The target was the bacterial RNA-binding protein Hfq: MNKAPINLQDTFLNQVRKENMPVTIYLVNGFQLKGLVRGFDNFTVVIEFEGKQQMVYKHAISTVMPLRPINLVAASQASAEER

The starting antibody Fv comprised heavy (HC) and light (LC) variable domains, each numbered sequentially: VH: EVQLVESGGGLVQPGGSLRLSCAASGFTFSNYDMNWVRQAPGKGLEWVGEIKRKADSYTTHYAESVKGRFTISRDDSKNSLYLQMNSLKTEDTAVYYCARLKIFLMIIPANETWSPPWGQGTTVTVSS VL: DIVMTQTPLSLSVTPGQPASISCKSSQSLVSSNGATKLNWVLQKPGQSPQRLIYEAKLQDSGVPDRFSGSGSGTDFTLKISRVEAEDVGVYYCMQDLNGYTFGQGTKLEIK

Structure prediction before any mutation:
């Protein structure tokens, strides 16, 4: 059976965005960002903190840590259905 | 570890003066606005005043109840915040906290906390 | 000056039951860039205050999921879905739109 490849990165980012889940983003340069994911594409993530927005390049990201665990199984099913 | 430690509290007579200090560690002190907040015995929290960070020219603002009597200053080279209290009144009796009340920065070092720190407080008693 | 009004000023709750605290501001707390400048602060007995909620509804790290903030403009609510013994203390709302102003505080006790 040909199933669509699971893109864990997009699934994770989309779930935290939909849930309005605060994240901490650790950068490879030893800094961190905090806020809400407002959007993303193949190369970038837009994060908002205190009403201010910042675009972060994905290659600068080490870790994305949500405030609470997210349900990746439900997120994968919802993402596939919304194409 | 982020710490704020207040000192200089004590007993003083009405009309007297007292200078409080707050020693900061574990974060880049010059990047943040700093605040004094007080709590009278058995009462709620009352903001006393702020001093803005270096990037905002160290501008100060005060609660109406202390304007003209209290002066906030800072020395970024010593990671220290100060409160000079003059013409003290019995109403000024309180525990005085040094605090960051918010974080303006969108990006901070990975070893710093996003939670705004408060000190443990220093007690000022203004009494005859 | 922005005035912050909390109700109730005291609340006694059976463990495991919900609690709700209201905060009203004398003017809108929405900043020019759209952020709501409302915070919730807890002072546990014998401790310094500590922030729980910022931007009206966002939890700080380490804050249990049973705490939630809601509201907009001038009317705000802090809810605890299931109160635990460790939740005892005084809860303050605080605006940070223009200077800083605390509400009067709400003392939460276990009955």
């Amino acid at each position: 059976m040909n199933k669509a490849p699971i893109n864990l990165q997009d699934t994770f980012l989309n779930q935290v965005r939909k849930e309005n889940m605060p994240v901490t983003i650790y950068l490879v340069n030893g800094f961190q960002l905090k806020g809400l994911v407002r959007g993303f594409d193949n190369f970038t993530v837009v994060i908002e903190f205190e009403g201010k927005q910042q675009m972060v390049y994905k290659h600068a990201i080490s870790t994305v840590m949500p405030l609470r665990p997210i349900n990746l199984v439900a997120a994968s099913q919802a993402s596939a259905e919304e194409r | 570890e982020v710490q704020l430690v207040e000192s200089g509290g004590g007993l003083v007579q009405p009309g007297g003066s007292l200078r409080l200090s707050c020693a900061a560690s574990g974060f880049t002190f010059s990047n943040y606005d700093m605040n004094w907040v007080r709590q009278a015995p058995g009462k709620g929290l009352e903001w006393v005043g702020e001093i803005k960070r270096k990037a905002d020219s160290y501008t100060t603002h005060y609660a109406e109840s202390v304007k003209g009597r209290f002066t906030i200053s800072r020395d970024d080279s010593k990671n220290s915040l100060y409160l000079q209290m003059n013409s003290l009144k019995t109403e000024d009796t309180a525990v005085y906290y040094c605090a960051r009340l918010k974080i303006f920065l969108m990006i901070i070092p990975a070893n710093e906390t996003w939670s705004p720190p408060w000190g443990q407080g220093t007690t000022v008693t203004v009494s005859s | 000056d922005i005035v912050m009004t909390q109700t109730p000023l005291s609340l006694s709750v059976t463990p495991g039951q919900p609690a709700s605290i209201s905060c009203k501001s004398s003017q809108s707390l929405v900043s020019s860039n759209g952020a709501t400048k409302l915070n919730w602060v807890l002072q546990k007995p014998g401790q310094s205050p500590q922030r729980l909620i910022y931007e009206a509804k966002l939890q700080d790290s380490g804050v249990p999921d049973r705490f939630s903030g809601s509201g907009s403009g001038t009317d705000f609510t802090l809810k605890i879905s299931r109160v635990e013994a460790e939740d005892v203390g005084v809860y303050y709302c605080m605006q940070d739109l223009n200077g800083y102003t605390f509400g009067q505080g709400t003392k939460l006790e276990i009955k």

No binder was made or assayed, and all structures and binding effects were computed predictions.

## Design 1

HC isoleucine 107 was changed to phenylalanine and HC isoleucine 108 to leucine, both in CDR-H3. Ile107 had rested against Hfq Phe31 and Leu33, while Ile108 had contacted Hfq Gln32 and hydrogen-bonded to it, backbone to backbone. In this variant, predicted recognition of Hfq was far poorer than in the starting Fv, which remained the parent. No reliable binding mode emerged. The altered side-chain shapes may have disturbed the backbone pairing, but neither replacement could be blamed individually.

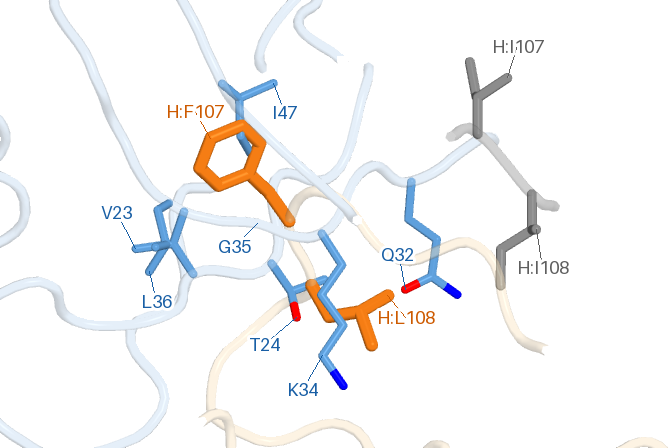
HC Phe107 and Leu108 overlaid on the parent pose near Hfq Gln32 and Lys34, with old side chains gray, new ones orange and target residues blue. Only one of the repeated predictions is pictured each time, with dashes for its possible hydrogen bonds; the text counts only contacts that most of the models share.

## Design 2

HC phenylalanine 104, which had only grazed Hfq Lys52 from CDR-H3, was changed to aspartate. The mutant showed enhanced predicted binding and became the parent. Asp104 formed a salt bridge with Lys52, suggesting that a carboxylate suited this positive neighbor better than a loosely engaged aromatic ring.

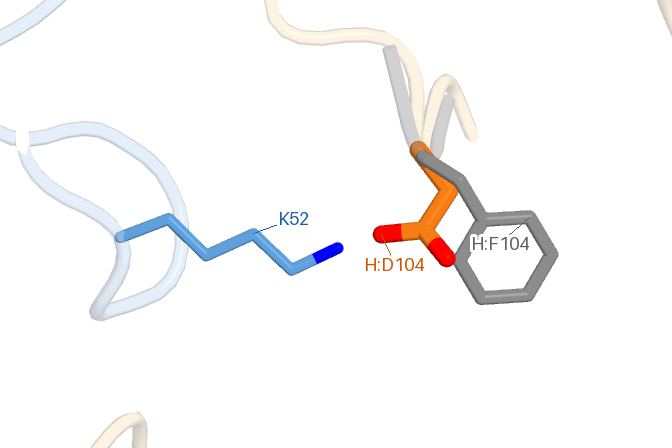
HC phenylalanine 104 to aspartate, shown with Hfq Lys52.

## Design 3

HC isoleucine 107 was changed to glutamate and LC glutamine 59, in CDR-L2, to leucine. The isoleucine had contacted Hfq Phe31 and Leu33, and the glutamine had hydrogen-bonded to Hfq Arg68. Considered together, the replacements greatly worsened modelled binding and were dropped. The Fv could not be placed with confidence. A charge against a hydrophobic patch, loss of the hydrogen bond, or both could have been responsible.

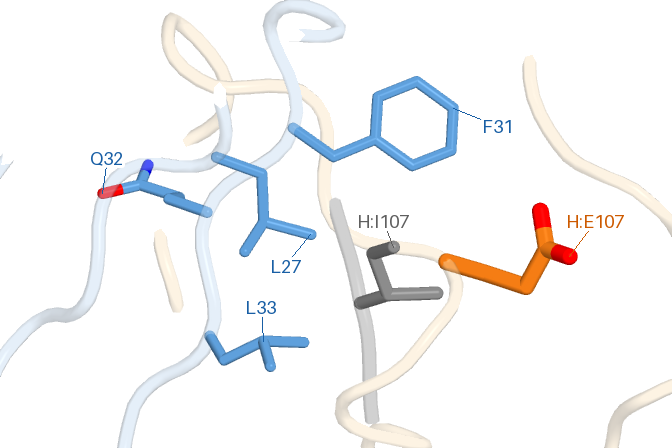
HC isoleucine 107 to glutamate, shown with Hfq Phe31 and Leu33.

## Design 4

HC isoleucine 107, which had lain against Hfq Phe31 and Leu33, was changed to glutamate alone. Checked in silico, this looked like a major downgrade, and the parent was kept. The complex again lacked a dependable arrangement, so glutamate was sufficient for the loss, probably because a carboxylate is costly to strip of water beside nonpolar side chains.

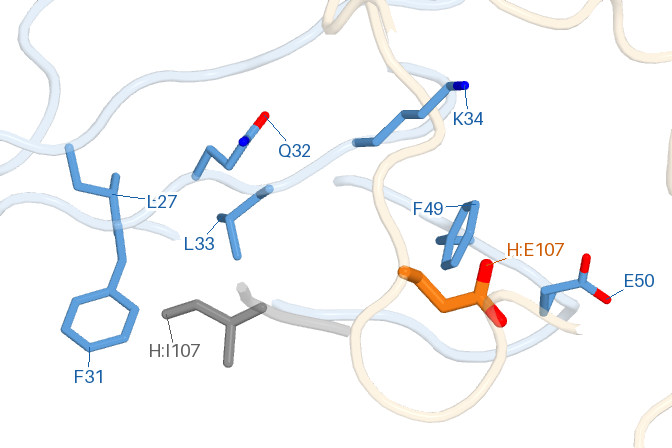
HC Glu107 overlaid on the parent pose near Hfq Leu27, Phe31 and Leu33.

## Design 5

HC isoleucine 108 was changed to valine and HC tryptophan 114 to phenylalanine. Ile108 had paired with the backbone of Hfq Gln32. Trp114, also in CDR-H3, had hydrogen-bonded to that glutamine and lain across it and Hfq Leu33, Lys34 and Phe49. Computed recognition in this variant was far poorer than in the parent, and it was discarded. New contacts could not be assigned reliably. Phenylalanine lacks the indole NH and breadth of tryptophan, a plausible cause, although the shorter valine may also have contributed.

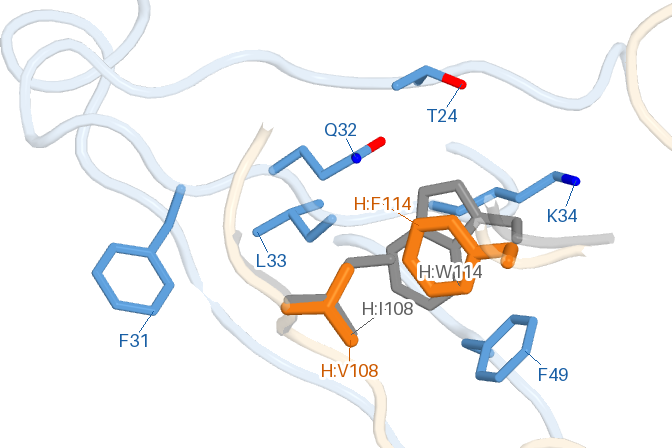
HC tryptophan 114 to phenylalanine and isoleucine 108 to valine, shown with Hfq Gln32, Leu33, Lys34 and Phe49.

## Design 6

HC tryptophan 114 was changed to glutamate and LC glutamine 59 to tryptophan. The former had covered Hfq Gln32, Leu33, Lys34 and Phe49, and the latter had hydrogen-bonded to Hfq Arg68. The mutant's predicted binding was sharply diminished, and neither replacement was kept. No credible complex was obtained. Removal of the broad HC indole surface was a likely factor, but could not be separated from the added LC bulk.

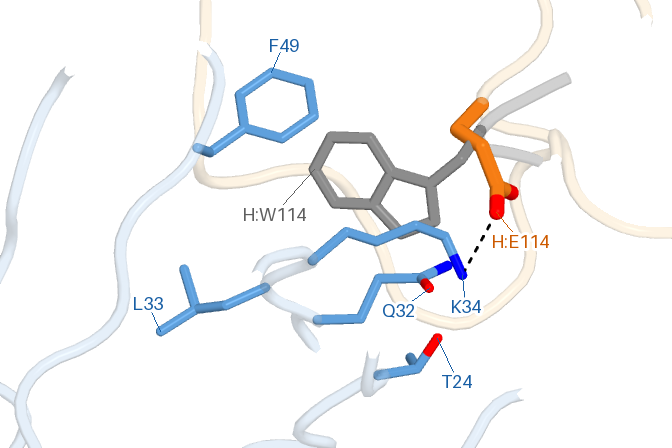
HC tryptophan 114 to glutamate, shown with Hfq Gln32, Leu33, Lys34 and Phe49.

## Design 7

HC proline 109, in CDR-H3, was changed to isoleucine. It had sat against Hfq Phe31, with its backbone hydrogen-bonded to Hfq Gln32. This replacement was predicted to worsen binding severely and was not retained. The bound orientation was uncertain. Because isoleucine is also nonpolar, the loss may have reflected a need for proline's compact shape or backbone restraint.

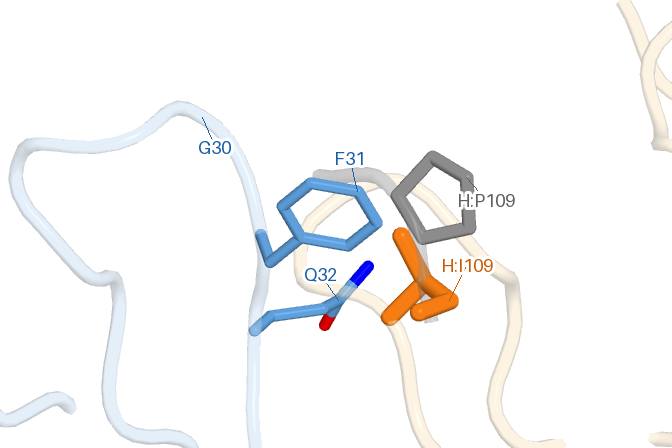
HC Ile109 overlaid on the parent pose near Hfq Gly30, Phe31 and Gln32.

## Design 8

HC proline 109, the partner of Hfq Phe31 and Gln32, was changed to tyrosine. On computational evaluation, the design appeared to be a large step down, and the parent stood. No trustworthy pose was found. An aromatic ring might in principle have stacked with Phe31, but tyrosine, like isoleucine, probably failed to preserve the loop geometry set by proline.

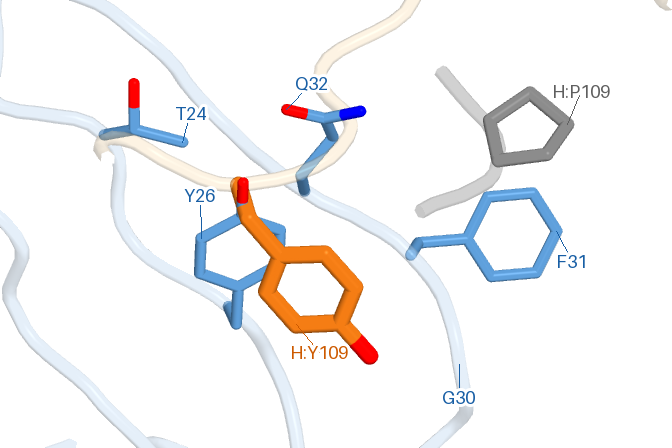
HC Tyr109 overlaid on the parent pose near Hfq Tyr26, Phe31 and Gln32.

## Design 9

HC asparagine 111 was changed to glutamate and LC aspartate 60 to leucine. Asn111, in CDR-H3, had brushed Hfq Gln32, while Asp60, in CDR-L2, had formed a salt bridge with Hfq Lys34. In this variant, modelled recognition fell far below that of the parent, which was retained. The interface could not be defined. Either the removed charge pair or a disturbed HC loop might have accounted for the decline.

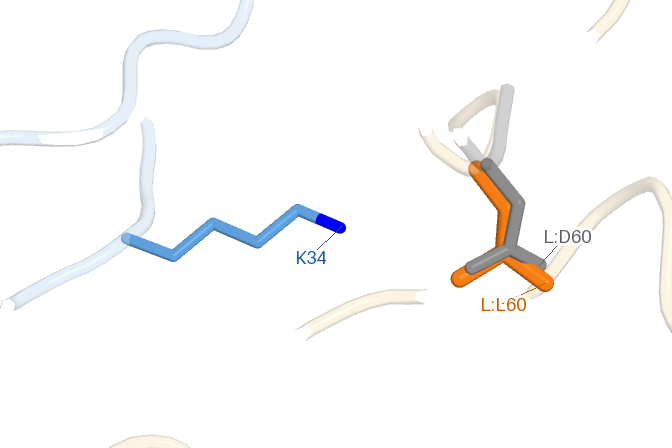
LC Leu60 overlaid on the parent pose near Hfq Lys34.

## Design 10

HC methionine 106 was changed to leucine and HC proline 116 to asparagine, both in CDR-H3. Met106 had contacted Hfq Lys52, Gln53 and Gln54, whereas Pro116 had made no persistent target contact. Predicted binding was enhanced in the mutant, which became the parent, carrying both replacements alongside HC Asp104. Leu106 still touched Lys52 and Gln54, Asn116 remained unengaged, and LC Asn33 gained contact with Hfq Lys52. These small shifts did not clearly explain the gain, and neither replacement could be credited alone.

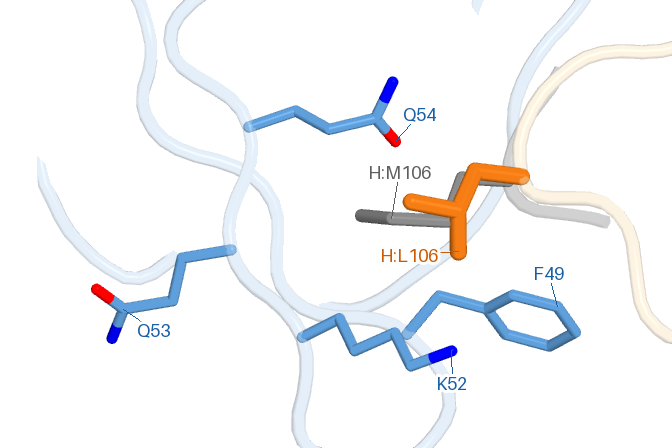
HC methionine 106 to leucine, shown with Hfq Lys52, Gln53 and Gln54.

## Design 11

HC isoleucine 107 was changed to glutamate in the new parent, where it had contacted Hfq Phe31 but no longer Leu33. Considered in this background, the replacement again greatly worsened predicted binding and was rejected. No convincing binding mode remained, consistent with a continued need for a nonpolar partner beside Phe31.

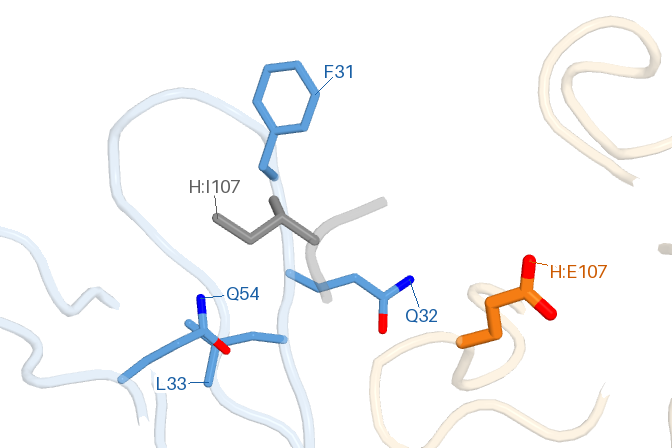
HC Glu107 overlaid on the parent pose near Hfq Phe31, Leu33 and Gln54.

## Design 12

LC glutamine 59, which had hydrogen-bonded to Hfq Arg68, was changed to leucine alone. In silico, the design looked about level with the parent and was not adopted. Leu59 only skimmed Hfq Leu67 and Arg68. The lost hydrogen bond apparently contributed little, perhaps because water could satisfy the arginine equally well.

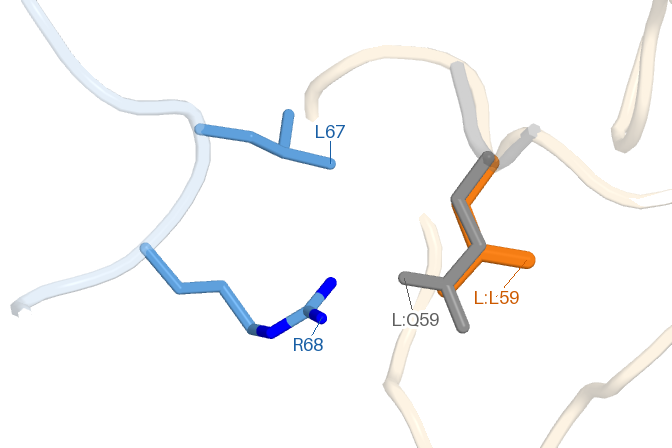
LC glutamine 59 to leucine, shown with Hfq Leu67 and Arg68.

## Design 13

HC asparagine 111, in marginal contact with Hfq Gln32, was changed to tyrosine. In this variant, recognition was predicted to be far poorer than in the parent, and asparagine was kept. The Fv had no well-defined position on Hfq. So slight an original contact did not explain the loss; asparagine may instead have supported the loop's conformation, as it often does in turns.

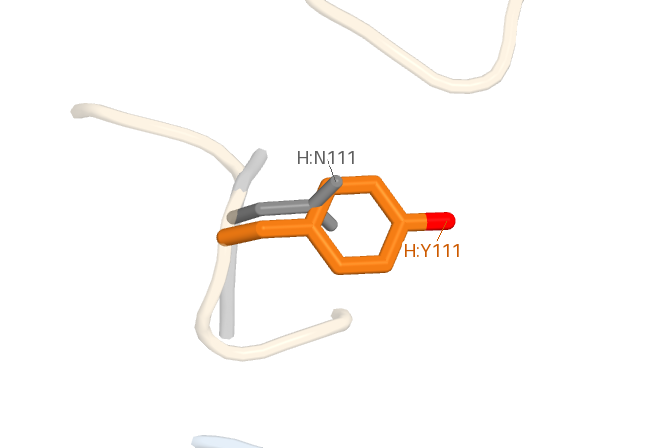
HC asparagine 111 to tyrosine, with no Hfq residue close enough to be drawn.

## Design 14

LC asparagine 33, which had lain against Hfq Gly51 and Lys52 from CDR-L1, was changed to aspartate. The mutant's computed binding was essentially preserved, and the parent stayed in place. Asp33 kept those contacts and added a salt bridge with Lys52. The attraction may have been offset by desolvation or by the nearby negative charge of Hfq Glu50.

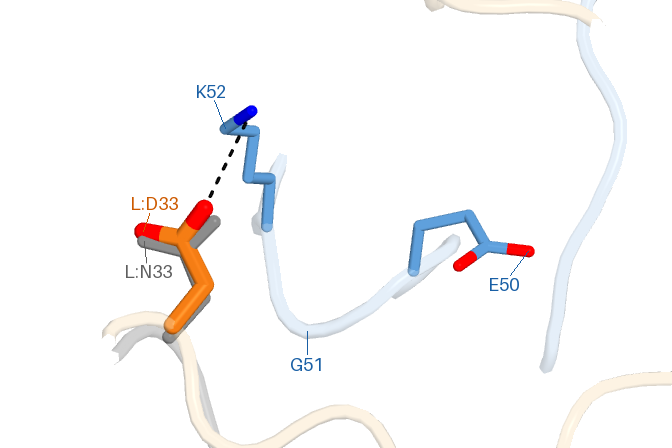
LC asparagine 33 to aspartate, shown with Hfq Glu50, Gly51 and Lys52.

## Design 15

LC asparagine 33 was changed to tryptophan and LC alanine 35 to arginine, both in CDR-L1. Asn33 had touched Hfq Gly51 and Lys52, and Ala35 had touched Hfq Glu50. Taken together, the replacements greatly worsened modelled binding and were not kept. Trp33 made no sustained contact, and Arg35 lay against Glu50 and Gly51 without a salt bridge. LC Glu55 also lost its packing against Glu50 and its hydrogen bond to that residue's backbone. Added bulk at either position may have pushed the LC away from this Hfq loop.

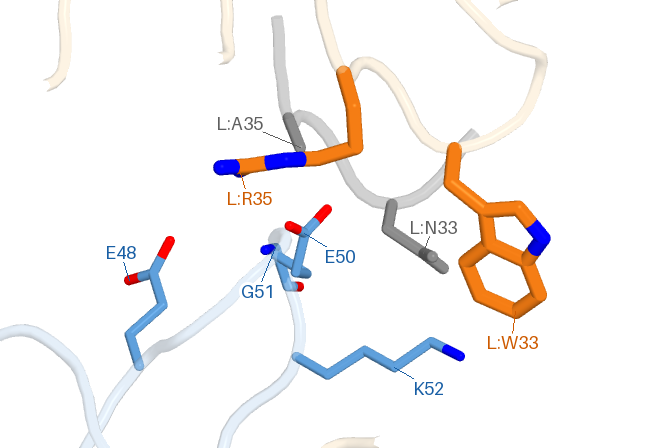
LC alanine 35 to arginine and asparagine 33 to tryptophan, shown with Hfq Glu50, Gly51 and Lys52.

## Final design and target preferences

Design 10 was the best overall, combining HC phenylalanine 104 to aspartate, methionine 106 to leucine and proline 116 to asparagine: VH: EVQLVESGGGLVQPGGSLRLSCAASGFTFSNYDMNWVRQAPGKGLEWVGEIKRKADSYTTHYAESVKGRFTISRDDSKNSLYLQMNSLKTEDTAVYYCARLKIDLLIIPANETWSNPWGQGTTVTVSS VL: DIVMTQTPLSLSVTPGQPASISCKSSQSLVSSNGATKLNWVLQKPGQSPQRLIYEAKLQDSGVPDRFSGSGSGTDFTLKISRVEAEDVGVYYCMQDLNGYTFGQGTKLEIK

Its predicted binding was far better than that of the starting Fv, and its interface was modelled with moderate confidence. The earlier salt bridges from HC Asp104 and LC Asp60 were not among its steady contacts, leaving their lasting contribution uncertain.

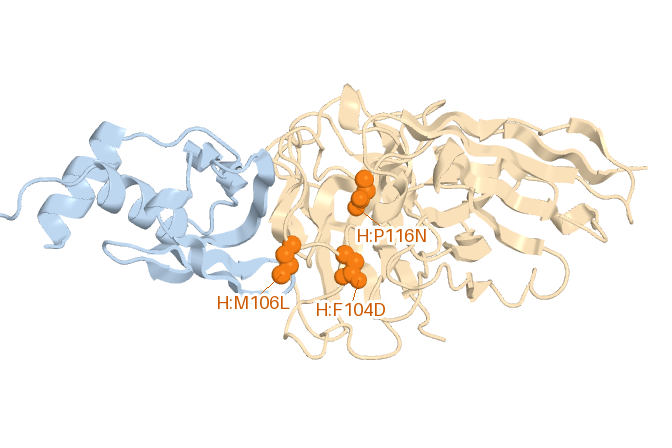
The final complex, with Hfq pale blue, the Fv pale orange and side chains differing from the start as orange spheres.

The predictions favored a CDR-H3 that engaged the Hfq strand around Gly30 and Gln32 through the backbones of HC Ile108, Pro109, Ala110 and Glu112. The clearest side-chain preferences were nonpolar HC Ile107 and rigid HC Pro109 against Hfq Phe31, and small, polar HC Asn111 within the loop. Branched HC Ile108 and broad, hydrogen-bonding HC Trp114 also appeared important, although they were replaced only in pairs. Near Hfq Lys52, acidic HC Asp104 was favored, as was aliphatic HC Leu106 when combined with HC Asn116.

The LC met the loop around Hfq Glu50 with compact residues at 33 and 35, a positive charge at 37 and a hydrogen bond from 55, while LC position 59 tolerated leucine. The predictions disfavored a negative charge at HC 107, loss of proline at HC 109, a bulky aromatic at HC 111, and designs that removed the HC 114 indole or enlarged LC 33 and 35 together.